Substitutions in a minibinder against a Cryptodira immunoglobulin V-set protein

The target was an immunoglobulin V-set domain-containing protein from Cryptodira.

Target sequence: TVNLCLLLWLSRKATTAILSFAGCWALTGPEEASGPLGGSLSVQCQYKERYQKYKKYWCRGIFLFSCSIVIQTEGSEEKLAGNRVSIHDNHTQSTFTVTMESLAWNDTDTYWCGIDRPGFDSMINVNVLVFSGKSFNSQTLRPATQKS

Starting binder sequence: GEYRMRRLELDGVEVKLAMMEDEEDGRRRVEIMVRFRDRTVQIVIRGDRVRSSEDGLSDEIRRRLRRIYRDHPDEFADFLGEEERRALDRFLDR

Here is the predicted structure of the unmutated complex.
Amino acid sequence: TVNLCLLLWLSRKATTAILSFAGCWALTGPEEASGPLGGSLSVQCQYKERYQKYKKYWCRGIFLFSCSIVIQTEGSEEKLAGNRVSIHDNHTQSTFTVTMESLAWNDTDTYWCGIDRPGFDSMINVNVLVFSGKSFNSQTLRPATQKS
Amino acid sequence: GEYRMRRLELDGVEVKLAMMEDEEDGRRRVEIMVRFRDRTVQIVIRGDRVRSSEDGLSDEIRRRLRRIYRDHPDEFADFLGEEERRALDRFLDR
Repeated sequence: TVNLCLLLWLSRKATTAILSFAGCWALTGPEEASGPLGGSLSVQCQYKERYQKYKKYWCRGIFLFSCSIVIQTEGSEEKLAGNRVSIHDNHTQSTFTVTMESLAWNDTDTYWCGIDRPGFDSMINVNVLVFSGKSFNSQTLRPATQKS
Repeated sequence: GEYRMRRLELDGVEVKLAMMEDEEDGRRRVEIMVRFRDRTVQIVIRGDRVRSSEDGLSDEIRRRLRRIYRDHPDEFADFLGEEERRALDRFLDR
């Protein structure tokens, strides 16, 4: 069977690096997540199956070199919970999910999903926004058809 | 996009490496941060171009970086492709 990442890499060489390594990711997830003040949010990051046994973590701070680890797994399929933050690694689905509860204004920040794999960590940026739920305006349900 | 990141101590010097590939052209953006006691040097490589912080590149710093890089090639291999290696070599030999 032919590895899709290898095919993209060979095509890149044949076409003088026109194509990137799209689809050769170790880790993906949302660029943004949000939740209401006092409520909760969840971030789900997906990884390739070969990274099941490595540590997964949630790290806070705009600078990836110096972000602070908020919570981290130890490589088994597990769910860990800290004060207001939990992390659950699901090996069957190849995802880990970070849940932040009792959201406060100062939880708005830059965060990272990370995997501690051999050689180097794989990390993706997730921007978290906490918003006010009290600014809700009542609205009637809109018709299925919208004015163009 | 996805970053690669590594924190190392090489020859008693703290070294941090990060890399991201540009999805449009596949060129790498590589950041090297080296902390010498209370001086921090940052080098950014984009394909064949290299930039540094002005605080960090005395002749002494260039020689030390070259030695670290040359003596530990396996630690940089996941971050520097051939184009970036050649660019960094040229930059450090100035």

Every structure and binding outcome described here came from computation, with no experimental measurement behind it.

The first trial combined Leu17Lys and Ala18Gly in the binder's second strand, and came out far behind the starting design in the prediction. Ala18 had rested against target Leu64 and Phe65, while Leu17 only grazed Phe65. The variant could not be placed reliably. Glycine may have removed useful packing and loosened the strand, but the new lysine could also have been responsible.

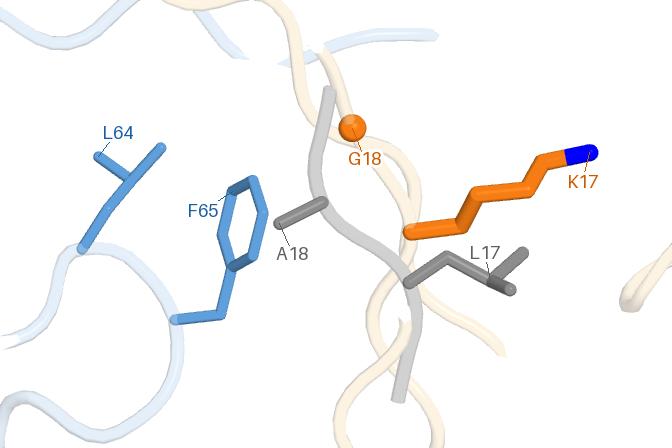
Leu17Lys and Ala18Gly near target Leu64 and Phe65, with old side chains in gray, new ones in orange and target residues in blue. The close-ups each come from a single predicted structure, whose polar contacts are dashed; the description keeps to bonds found in a majority of the models.

Trial 2 paired Leu17Ile with Phe79Val, which was predicted to diminish binding greatly. Phe79, in a binder loop, had lain against target Phe120, and no dependable pose emerged after the change. A short valine may not have replaced that aromatic contact, although the change in shape at position 17 could have mattered too.

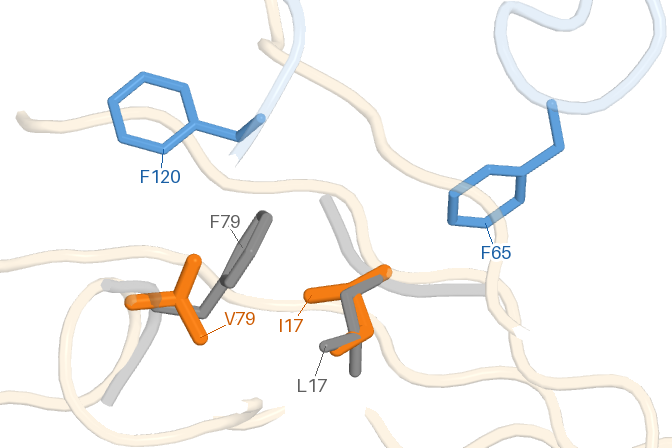
Leu17Ile and Phe79Val laid onto the earlier design's pose, with target Phe65 and Phe120.

In trial 3, Met5Lys and Arg7Met put the design far behind in the prediction. Both lay in the first strand. Met5 had touched target Leu64, Phe65, Asp121 and Met123 and paired its backbone with Asp121, while Arg7 had hydrogen-bonded to the backbone of Leu64 and Phe65. The variant's position was uncertain. Plausibly, it suffered from putting a charge in a largely hydrophobic site, from losing arginine's hydrogen-bond donors, or both.

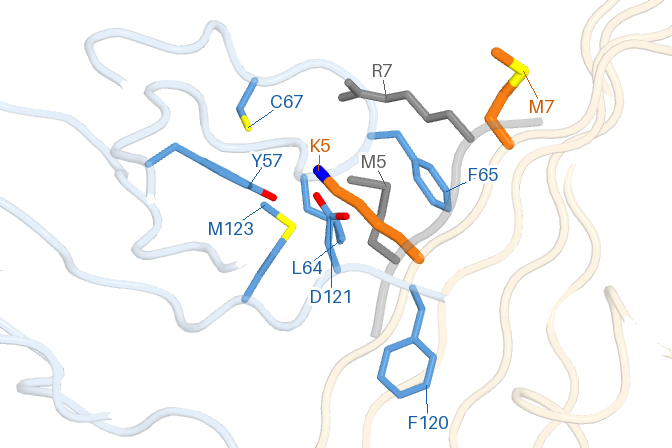
Met5Lys and Arg7Met laid onto the earlier pose, with target residues including Leu64, Phe65, Asp121 and Met123.

Glu2Tyr and Arg4Asn, in trial 4, were predicted to diminish binding sharply. The binder's loop residue Glu2 had hydrogen-bonded to target Ser122 and the backbone of Ala26, and also touched Ile124. Arg4, in the first strand, had leaned on target Phe120. No convincing complex resulted. Tyrosine may have fitted the polar contacts poorly, or asparagine may have been too short to cover the ring.

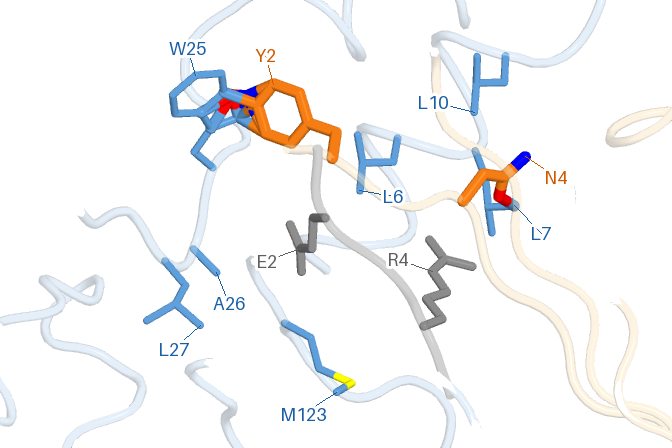
Glu2Tyr and Arg4Asn, with target residues including Trp25, Ala26, Leu27 and Met123.

Trial 5 made the single substitution Met33Tyr in the third strand, and was predicted to boost binding greatly. Both the old and new side chains lay against target Phe65, while binder Glu31 lost its contact with that ring. The contacts alone did not explain so large a gain. A less flexible side chain well suited to a strand may have steadied the surface facing Phe65. This variant became the parent sequence for the next trial.

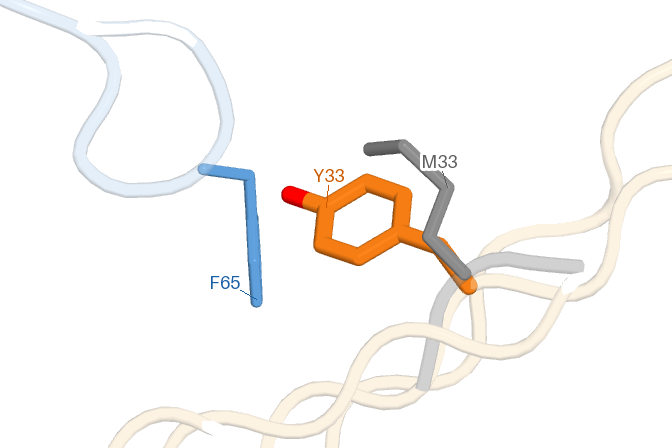
Met33Tyr beside target Phe65.

With Glu2Ala and Tyr3Asn, trial 6 fell far behind the parent sequence in the prediction. Glu2 had hydrogen-bonded to target Ala26 and Ser122. Tyr3, in the first strand, had nestled against target Leu64 and Trp112 and paired its backbone with Met123. The variant had no reliable placement. Shrinking both side chains probably sacrificed polar and aromatic contacts, in unknown proportion.

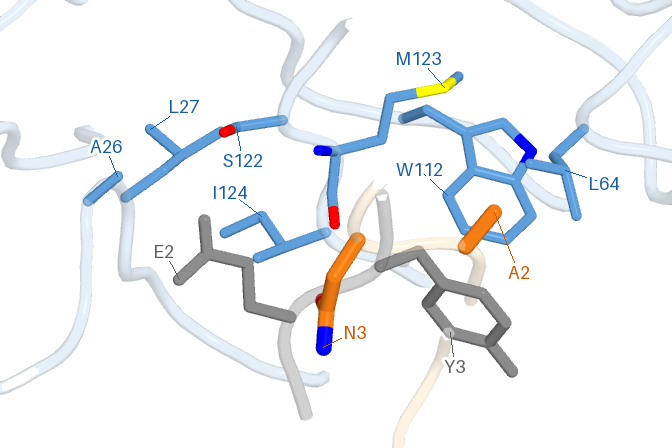
Glu2Ala and Tyr3Asn laid onto the earlier pose, with target residues including Ala26, Leu64, Trp112 and Ser122.

Trial 7 introduced Lys16His and Leu17Tyr into the second strand, and predicted binding diminished steeply. His16 kept lysine's contact with target Phe65, but Tyr17 met Phe120 where leucine had skimmed Phe65, and the binder shifted. Its Asp78 and Phe79 left Phe120, its Glu2 reached target Trp25, and its Arg4 hydrogen-bonded to the backbone of target Cys24 while approaching target Arg117. Lost loop packing and repulsion between the arginines may have outweighed the new contacts.

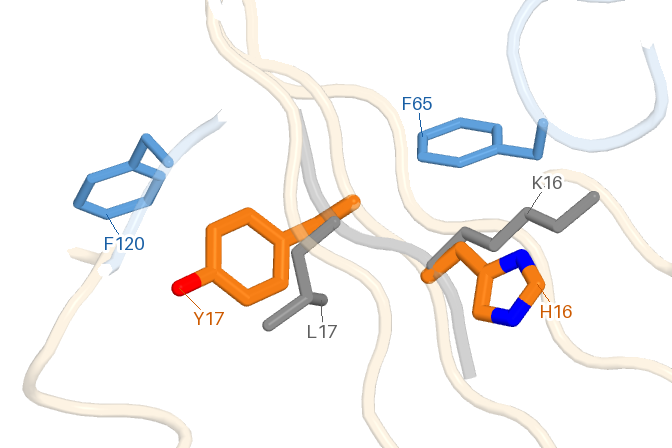
Lys16His and Leu17Tyr with target Phe65 and Phe120, the old binder laid onto the new pose.

Arg6Gln alone, in trial 8, came out far behind in the prediction. From the first strand, Arg6 had hydrogen-bonded to the backbone of target Gly119 and lain along Phe120. Glutamine can also donate hydrogen bonds, yet it yielded no trustworthy pose, suggesting that arginine's reach, charge or flat guanidinium group suited this target loop.

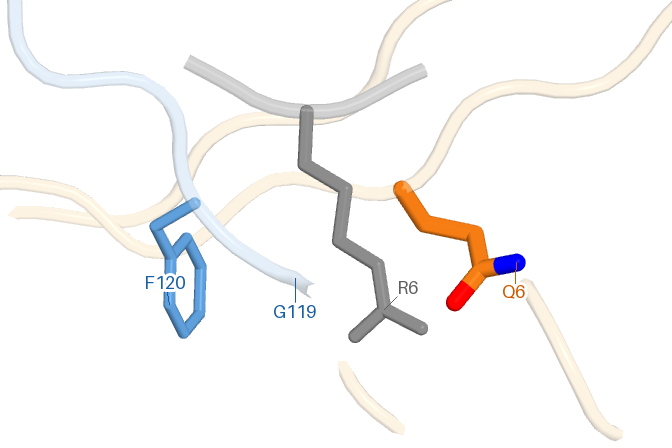
Arg6Gln beside target Gly119 and Phe120.

Trial 9 joined Arg4Asn to Asp78Pro and was predicted to diminish binding severely. Arg4 and Asp78 had both contacted target Phe120, from the first strand and a loop respectively, and the variant's binding mode was unresolved. Proline may have distorted the loop. Arg4Asn had also featured in trial 4, which cast suspicion on it without isolating its effect.

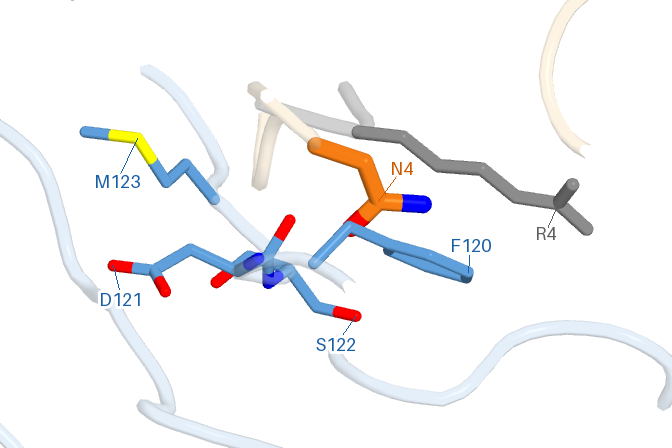
Arg4Asn laid onto the earlier pose, with target Phe120, Asp121, Ser122 and Met123.

In trial 10, Tyr33Val came out about level with the parent sequence in the prediction. Valine still touched target Phe65, and binder Glu31 regained its contact there. The earlier gain therefore seemed to require neither an aromatic ring nor the loss of the Glu31 contact. Tyrosine and valine both favor strands more than methionine does, which offered a possible shared explanation. Tyr33 was retained.

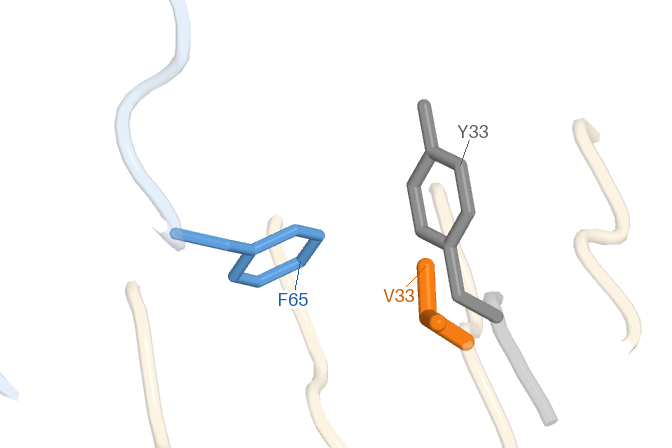
Tyr33Val beside target Phe65.

Met19Ser, in trial 11, left predicted binding essentially unchanged. Neither residue made a persistent contact with the target from this second-strand position, which probably explained why a small polar side chain could replace a larger hydrophobic one. The substitution was not carried forward.

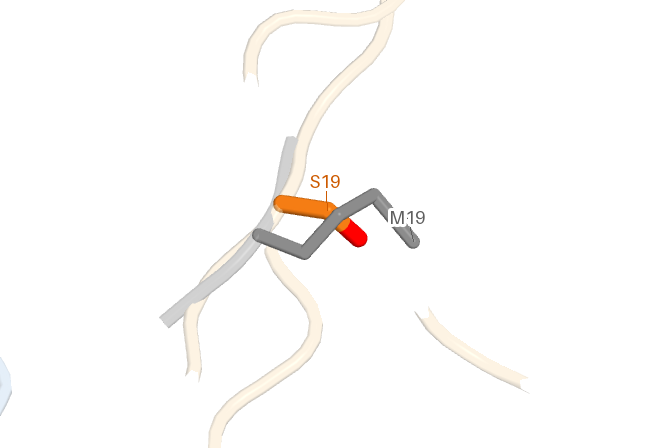
Met19Ser, with no target residue close enough to be drawn.

Trial 12 combined Met5Ile and Arg6Ser, and came out behind in the prediction. Ile5 preserved the packing against target Leu64, Phe65, Asp121 and Met123, along with the backbone bond to Asp121. Ser6 still bonded to the Gly119 backbone and touched Phe120, and binder Glu2 gained a contact with target Trp25. No lost contact accounted for the decline, though the branched or shorter side chain may have fitted less closely.

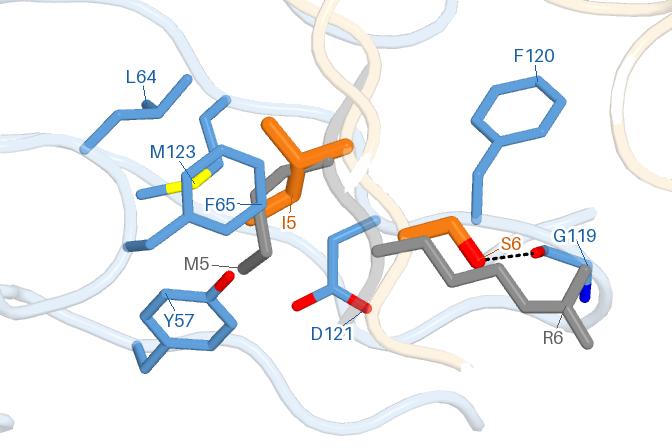
Met5Ile and Arg6Ser, with target residues including Leu64, Phe65, Gly119, Phe120 and Met123.

Tyr3Trp and Phe36Val, made together in trial 13, were predicted to boost binding. Like tyrosine, Trp3 sat against target Leu64 and Trp112 and paired its backbone with Met123. Position 36, in the third strand, had no lasting target contact before or after. The larger indole ring may have covered the hydrophobic patch more fully, but an effect of Val36 through the binder's fold could not be excluded. Both substitutions entered the parent sequence.

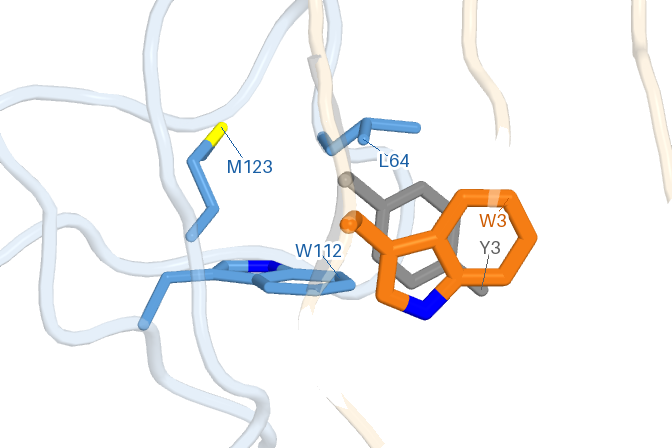
Tyr3Trp with target Leu64, Trp112 and Met123.

Trial 14 tested Arg7Phe, which finished behind the updated parent sequence in the prediction. Arg7 had both pressed against target Phe65 and hydrogen-bonded to its backbone, whereas Phe7 kept only the packing. An aromatic neighbor for Phe65 apparently did not compensate for the missing hydrogen bond.

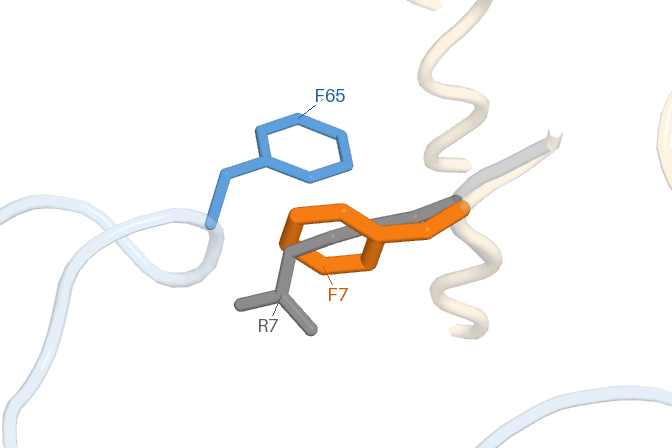
Arg7Phe with target Phe65, the old binder laid onto the new pose.

In trial 15, Leu17Gly was predicted to diminish binding by a wide margin. Leucine had only brushed target Phe65, yet the variant could not be positioned with confidence, so direct contact explained little. Leu17 may instead have supported the binder's own sheet. That reading also fitted the losses with lysine, isoleucine and tyrosine here, although each of those came with another substitution.

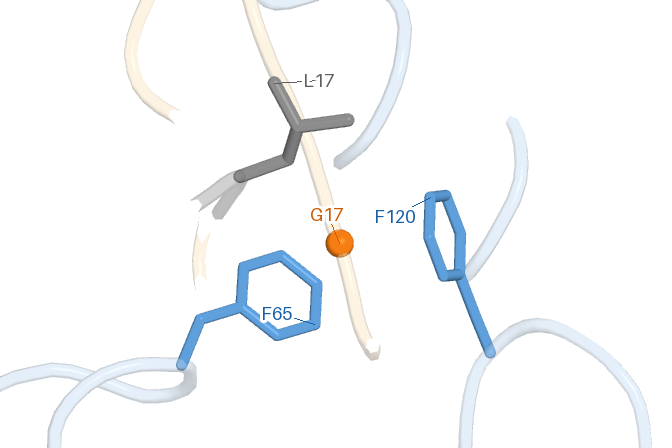
Leu17Gly with target Phe65 and Phe120.

Trp3Gln and Lys16Val sent trial 16 far behind in the prediction. Trp3 had covered target Leu64 and Trp112, and Lys16 had lain against Phe65; the variant gave no credible pose. As with asparagine in trial 6, a polar amide at position 3 was probably a poor replacement for a ring, but neither trial separated that change from its partner.

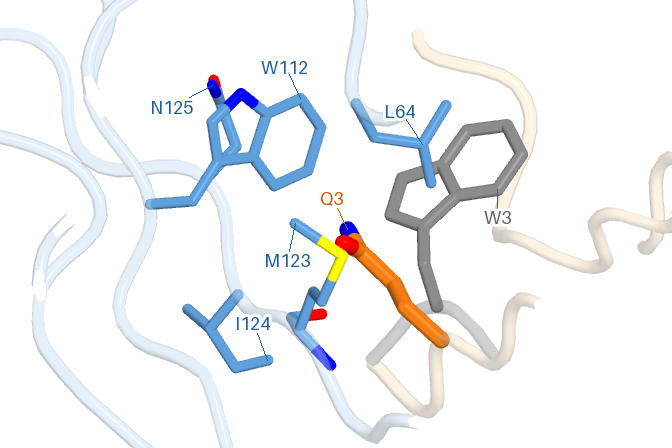
Trp3Gln laid onto the earlier pose, with target residues including Leu64, Trp112 and Met123.

The best design overall came from trial 13 and carried Tyr3Trp, Met33Tyr and Phe36Val. It came out far ahead of the starting design in the prediction, with a confidently modelled interface.

Final binder sequence: GEWRMRRLELDGVEVKLAMMEDEEDGRRRVEIYVRVRDRTVQIVIRGDRVRSSEDGLSDEIRRRLRRIYRDHPDEFADFLGEEERRALDRFLDR

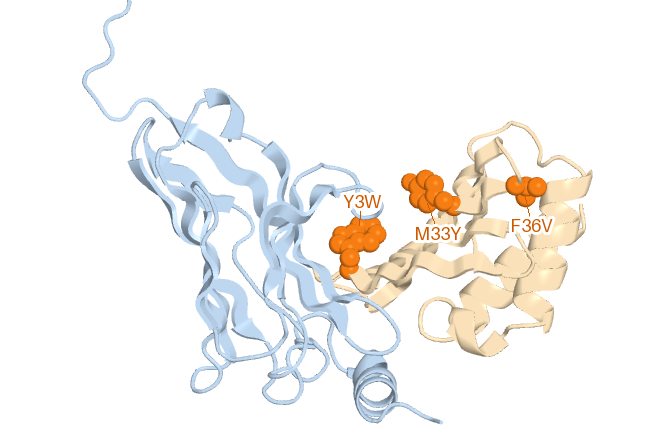
The whole final complex, with the target in pale blue, the binder in pale orange and side chains that differ from the start as orange spheres.

The predictions favored a binder whose first strand paired its backbone with target Asp121 and Met123. Along that strand, they preferred an aromatic at position 3 against target Leu64 and Trp112, with tryptophan in the best design, and a flexible hydrophobic methionine at position 5. Single substitutions supported arginine at positions 6 and 7, each combining packing with a hydrogen bond to the target's backbone. Evidence for keeping the polar Glu2 near target Ala26 and Ser122 came only from paired changes, as it did for positions 3 and 5.

The favored designs also surrounded the target's loop phenylalanines. Binder Lys16, Ala18 and either tyrosine or valine at position 33 met Phe65, while binder Arg4, Asp78 and Phe79 met Phe120. Position 19 tolerated serine, but Leu17 was best kept despite its slight contact. The predictions disfavored glutamine at position 6, phenylalanine at 7, glycine at 17 and methionine at 33. With less certainty about the individual cause, they also disfavored amides at position 3, lysine at 5, and changes that trimmed or displaced the side chains around target Phe120.